# A nanobody against a Pyramidobacter HTH cro/C1-type protein

The starting design is a 122-residue nanobody set against a helical face and nearby loops of an HTH cro/C1-type domain-containing protein from Pyramidobacter. All structures and binding effects here are computed, not measured.

Target: MLTVVRFERLRRDVSVKDLAARTGVDAGRYRNFERGDKYRKLNDAELEGVAKCLSIPREMFADAKGAPRMMA

Starting nanobody: EVQLQASGGGFVQPGGSLRLSCAASGALSSSAYVGWFRQAPGKEREFVSAIDWRGGGSHYYADSVKGRFTISRDNSKNTVYLQMNSLRAEDTATYYCAWIVLTPGLRYSVYWGQGTQVTVSS

The predicted pose of the binder on its target:
């Protein structure tokens, strides 16, 4: 499966480790989020950090509940 | 209606090579990526590679295939290729190509092609 956030990270050549370091989000939590597990959500502060790191609106990659949006 | 045809699958020994093709009928319009995905039996479909259809042709790979697979395009033929080298048993899957479009609402739409089987076995 491919989430929007994973696609946007890959095309910017940003590693999960680097994203986690820039945002302060736990790498394991972020990895589970980008895999598209419906029960893996990020909180508002985490989502804003990821949005800033990737320079995309959080609504592009997460729903109102903080769950990851799927591309495919 | 966009239709995608993936082809070039087959049986190959470990360490071998295959080249997949994905031909589109109709125009691949401007803000598109063309991607390869694969699905092994009992597993979820996973991302393999994508290429930006416009501009400089930026391309991306899943970590599991970097250095072994190369994506390319021929815009004059509306075709994307996936050169698969150093194939391993874990590469065995049905491979799908997909047309990925970013809509004005900042949502991606994905249009799937028919799959082609790749089997890597001694």
């Amino acid at each position: 499966m491919l989430t929007v956030v994973r696609f946007e990270r890959l095309r910017r050549d940003v590693s999960v480790k680097d994203l986690a370091a820039r945002t302060g989000v736990d790498a394991g939590r972020y990895r589970n989020f980008e895999r598209g597990d419906k029960y893996r959500k990020l909180n508002d502060a985490e989502l804003e950090g990821v949005a800033k790191c990737l320079s995309i609106p959080r609504e592009m990659f997460a729903d109102a509940k903080g769950a990851p949006r799927m591309m495919a | 209606e966009v239709q995608l045809q993936a082809s070039g699958g087959g049986f190959v020994q470990p360490g071998g090579s295959l080249r997949l093709s994905c031909a589109a009928s109709g125009a691949l319009s401007s803000s598109a990526y063309v991607g390869w995905f694969r699905q092994a039996p009992g597993k979820e479909r996973e991302f393999v590679s994508a290429i930006d259809w416009r501009g400089g042709g930026s391309h991306y790979y899943a970590d599991s295939v970097k250095g072994r697979f190369t994506i390319s395009r021929d815009n004059s033929k509306n075709t994307v290729y996936l050169q698969m080298n150093s194939l391993r048993a874990e590469d065995t899957a049905t491979y799908y190509c997909a047309w990925i479009v970013l809509t004005p609402g900042l949502r991606y739409s994905v249009y799937w092609g028919q799959g082609t089987q790749v089997t890597v076995s001694s």

Numbering is sequential along each chain, without an antibody scheme. In CDR3, Tyr108 lies against target Val4, Phe7, Glu8, Met60 and Met71, hydrogen bonding to Glu8. Nearby, Leu102 meets target Met60, Val110 meets Met71 and Ala72, and Arg107 sits against the like-charged Arg69. Tyr33 in CDR1 covers target Phe7 and Arg11, hydrogen bonding to the latter. Framework residues Phe37, Arg45, Phe47 and Tyr60 together reach target Met1, Leu2, Leu10 and Arg11.

Each step mutates the best nanobody so far, called the parent.

## CDR3 and the target's Phe7–Glu8 surface

Step 1 makes Y33D and Y108W, and the variant is predicted to bind worse. Asp33 forms a salt bridge with target Arg11 but gives up the ring's packing against it. Trp108 keeps the tyrosine's contacts and adds target Arg11 and a backbone hydrogen bond to Ala72, while Leu102 leaves Met60. The new polar contacts apparently do not repay what is lost.

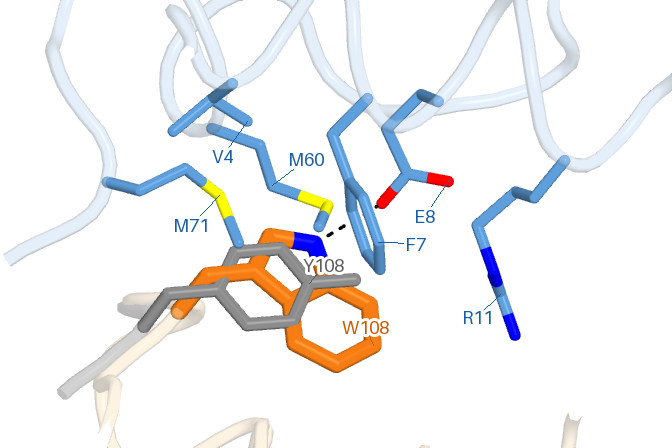
Y108W among target Val4, Phe7, Glu8, Arg11, Met60 and Met71, with the old side chain gray, the new one orange and target residues blue. These views use one predicted model apiece and draw its polar contacts as dashes; a bond that most other predictions lack is treated as absent in the text.

With I100V and Y108M in step 2, binding is expected to fall far below the parent's. No reliable complex emerges. Ile100 only grazes target Met71 in the parent, so losing Tyr108's ring and its hydrogen bond to Glu8 is the likelier cause.

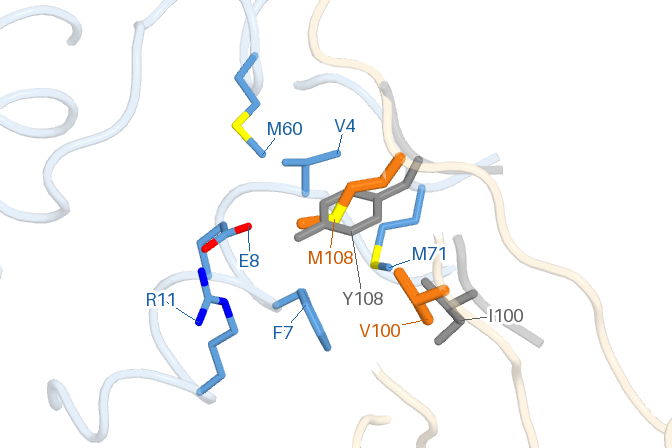
Y108M and I100V near target Val4, Phe7, Glu8, Arg11, Met60 and Met71.

Carrying S29F in CDR1 and D52S in CDR2, the step 3 nanobody forms a much weaker predicted interaction. Its placement is uncertain. Neither original residue steadily touches the target, so contacts do not explain this.

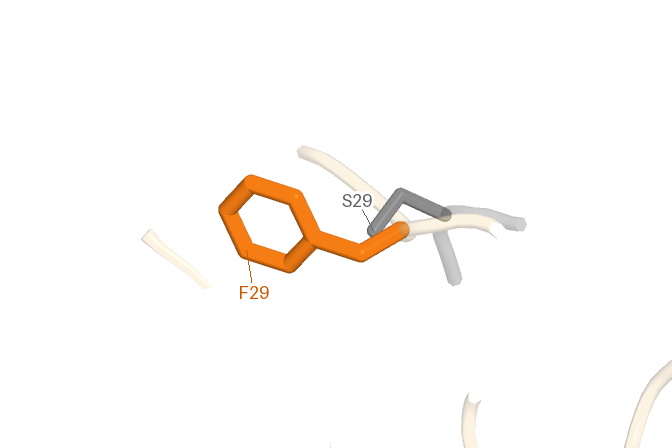
S29F laid onto the parent's pose, with no target residue close enough to draw.

I read step 4, R107D with Y108D, as a large predicted loss for binding. Again there is no dependable pose. An acid at 107 could complement target Arg69, but Asp108 would put a charge beside target Glu8, in a largely nonpolar site.

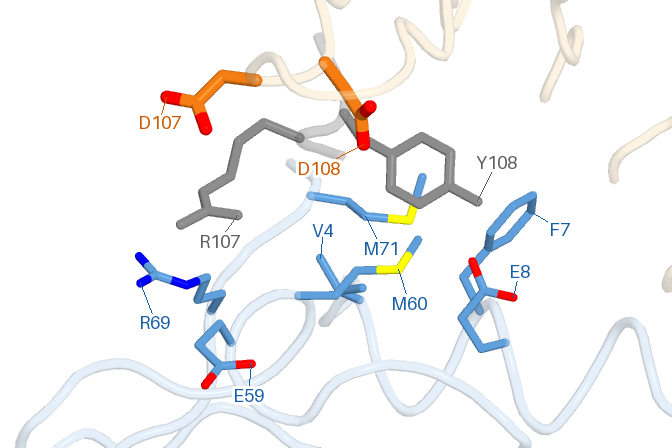
Y108D and R107D laid onto the parent's pose, near target Val4, Phe7, Glu8, Glu59, Met60, Arg69 and Met71.

## Position 33 and the flanks of CDR3

Step 5 brings Y33F and L102K, which are predicted to hurt binding. Phe33 still covers target Phe7 and Arg11 but cannot hydrogen bond. Lys102 keeps the contact with target Met60, now joined by Leu106. Either the missing hydroxyl or a charge beside methionine could be responsible.

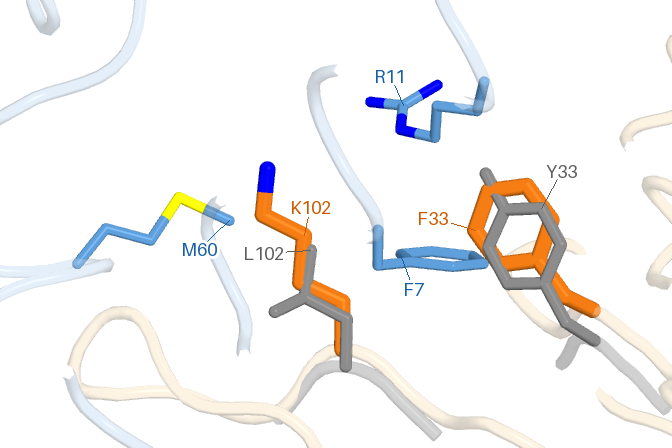
Y33F and L102K with target Phe7, Arg11 and Met60.

The step 6 variant, Y33W with V110L, looks like a better binder in the model. Trp33 covers target Phe7 and Arg11 without the old hydrogen bond, and its broader ring may suit both the aromatic and the cationic neighbor. Leu110 keeps target Met71 but loses Ala72, and Leu106 reaches Met60. Both mutations carry forward, with the credit unassigned.

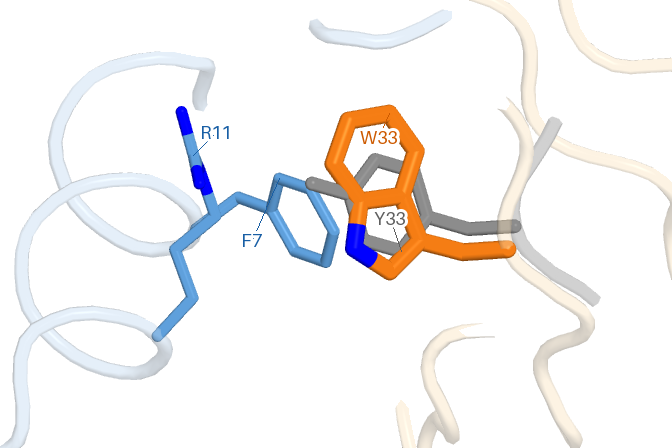
Y33W beside target Phe7 and Arg11.

Step 7 makes W33Y and, in CDR2, S58T, and the variant is predicted to bind worse. Tyr33 regains the hydrogen bond to target Arg11, which Thr58 brushes, but Leu106 leaves Met60. This suggests that ring area matters more than that bond, although S58T clouds the comparison.

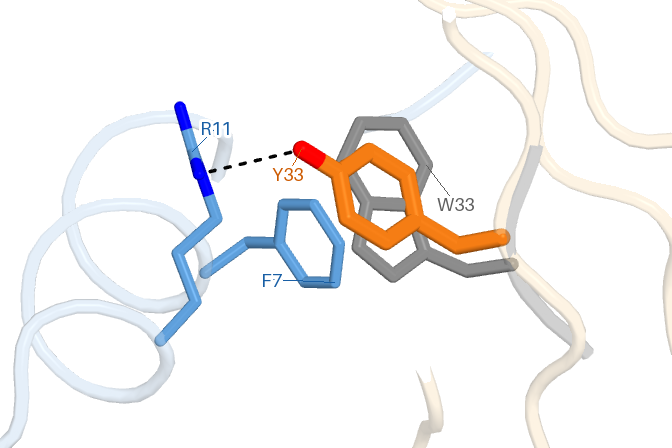
W33Y beside target Phe7 and Arg11.

With S109E and L110I in step 8, binding is expected to stay about level. Ile110 contacts target Ala72 as well as Met71, Glu109 skims Ala72 where serine made no steady contact, and Arg107 stops resting on Arg69. This edge seems tolerant, and the parent stays.

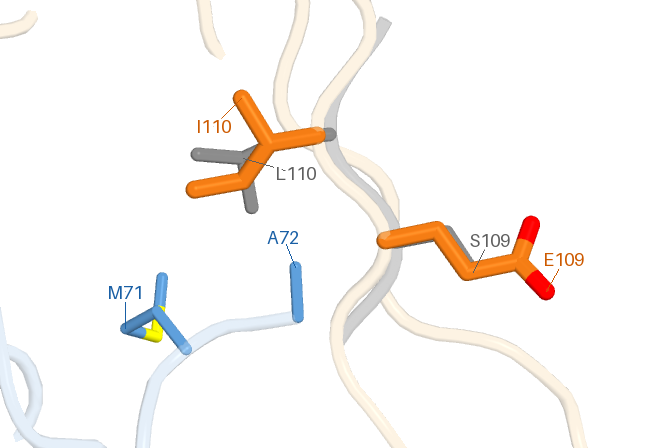
L110I and S109E near target Met71 and Ala72.

Carrying A50L in CDR2 and R107W, the step 9 nanobody forms a weaker predicted interaction. Leu50 turns a faint contact with target Phe7 into a full one, and Trp107 moves from Arg69 to Glu59 and Met60. Ile100 and Leu102 also meet Phe7, but Leu102 loses Met60, and Tyr60 trades Arg11 for a hydrogen bond to the target's Leu10 backbone. The added bulk may disturb the existing fit.

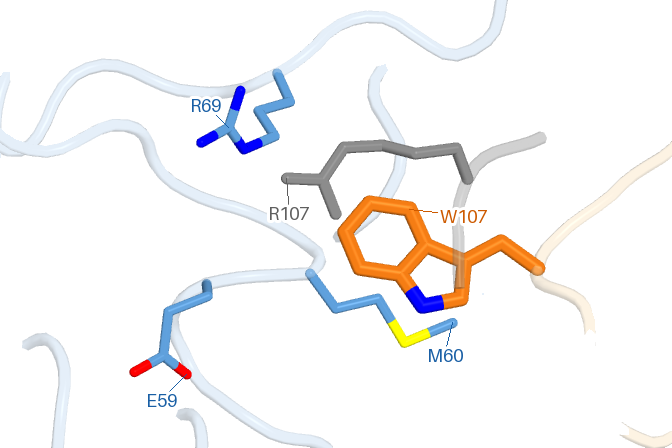
R107W with target Glu59, Met60 and Arg69.

## CDR2 and the middle of CDR3

I read step 10, D52E with G105S, as a predicted gain for binding. The longer Glu52 just reaches target Arg11, perhaps adding some charge attraction. Position 105 has no steady target contact before or after, though serine might stiffen CDR3. Both mutations join the parent.

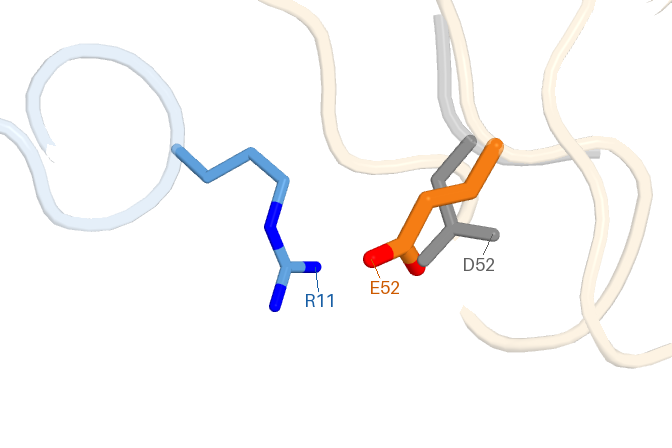
D52E near target Arg11.

Step 11 brings W33L and R107E, which are predicted to hurt binding badly. No trustworthy pose remains. Leucine removes the ring over target Phe7 and Arg11, and any attraction between Glu107 and target Arg69 fails to rescue the pair.

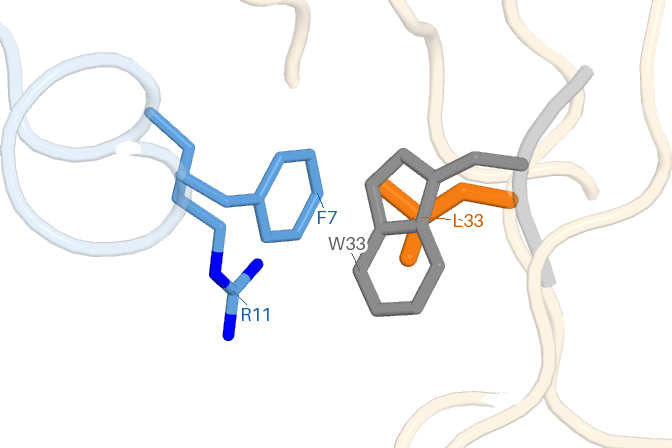
W33L beside target Phe7 and Arg11.

The step 12 variant, I100Y with R107I, looks like a far worse binder in the model. It cannot be placed with confidence. Tyrosine may crowd a spot where Ile100 only grazes target Met71, or Arg107 may matter despite the like charge of target Arg69.

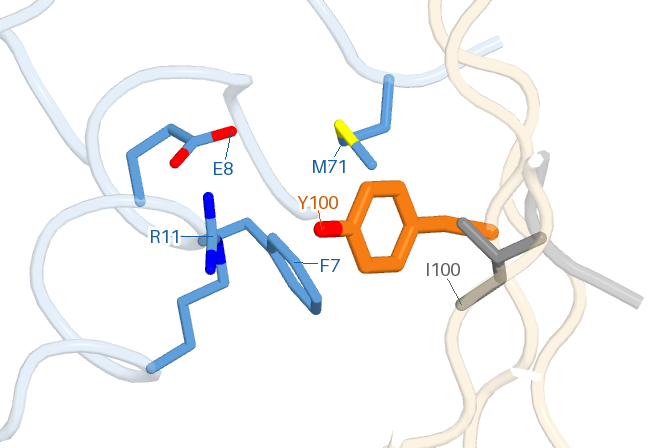
I100Y near target Phe7, Glu8, Arg11 and Met71.

Step 13 makes W53F in CDR2 and S109H in CDR3, and the variant is predicted to bind better. Neither position steadily touches the target before or after, so contacts leave the result unexplained. Both mutations are kept.

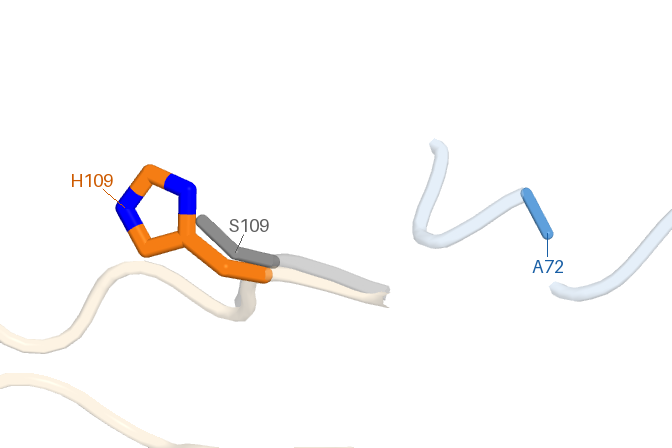
S109H near target Ala72.

With W33E and A50L in step 14, binding is expected to drop sharply. Glu33 forms a salt bridge with target Arg11 but abandons Phe7, which Leu50 and Ile100 now contact. Binder Lys66 pairs with target Asp13 and Arg107 bonds to the Glu59 backbone, while Arg45 loses its backbone hydrogen bond to Met1. As in step 1, a salt bridge seems a poor substitute for a ring.

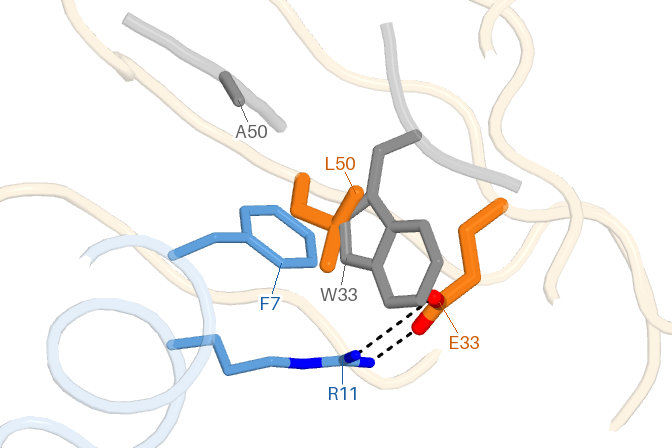
W33E and A50L with target Phe7 and Arg11.

Carrying L106N and R107E, the step 15 nanobody forms a much weaker predicted interaction. Its pose is unresolved. The parent's Leu106 rests on target Pro57 and Met60, a nonpolar patch that should suit asparagine poorly. Reversing the charge near target Arg69 again brings no rescue and may itself be costly.

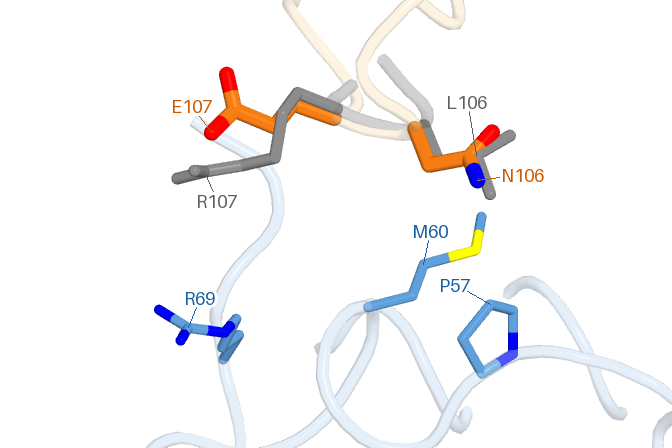
L106N and R107E near target Pro57, Met60 and Arg69.

## Position 110 and the target's C-terminal loop

I read step 16, W33Y with L110V, as a large predicted loss for binding. Tyr33 keeps target Phe7 and hydrogen bonds to Arg11 but no longer lies against it, while the smaller Val110 still meets Met71. Undoing step 6 supports the value of that pair without separating its members.

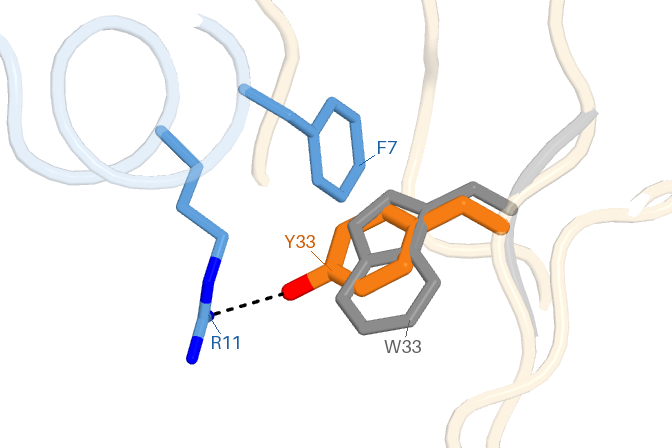
W33Y beside target Phe7 and Arg11.

Step 17 brings L106V and L110M, which are predicted to hurt binding. The shorter Val106 keeps target Met60 but loses Pro57, while Met110 adds Ala72 to Met71. Lost reach at 106 is a plausible cause, though methionine's flexibility could contribute.

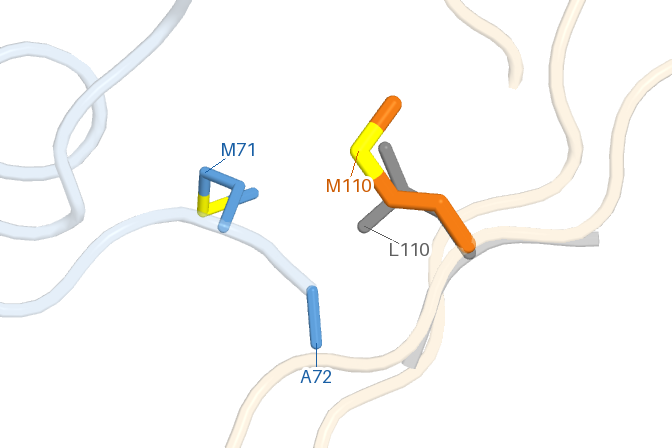
L110M with target Met71 and Ala72.

## What the target wants

The best design is the step 13 variant, carrying Y33W, D52E, W53F, G105S, S109H and V110L. It has a confidently modelled interface and is predicted to bind far better than the start.

Final nanobody: EVQLQASGGGFVQPGGSLRLSCAASGALSSSAWVGWFRQAPGKEREFVSAIEFRGGGSHYYADSVKGRFTISRDNSKNTVYLQMNSLRAEDTATYYCAWIVLTPSLRYHLYWGQGTQVTVSS

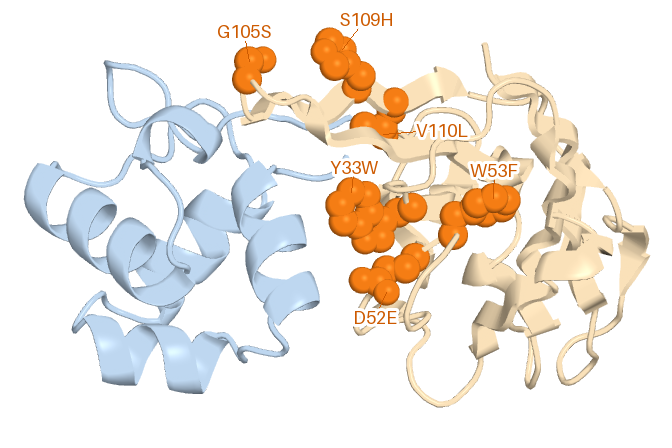
The final complex, with the target pale blue, the nanobody pale orange and side chains that differ from the start as orange spheres.

The predictions favor an aromatic core: tryptophan at binder position 33 over target Phe7 and Arg11, and tyrosine at 108 filling the site around Phe7 while hydrogen bonding to Glu8. Around it they favor leucines at 102 and 106 on the target's Pro57–Met60 patch, and leucine or perhaps isoleucine at 110 against Met71. Framework Phe37, Phe47 and Tyr60 supply further nonpolar contact, and Arg45 a backbone hydrogen bond, though none is varied here.

The predictions disfavor giving up either core ring, even for a salt bridge at 33, as well as a polar or shorter residue at 106 and extra bulk at 50 or 100. They also favor leaving Arg107 alone, since every variant replacing it fares worse despite the nearby target Arg69. Because all mutations come in pairs, each single-position preference remains an inference.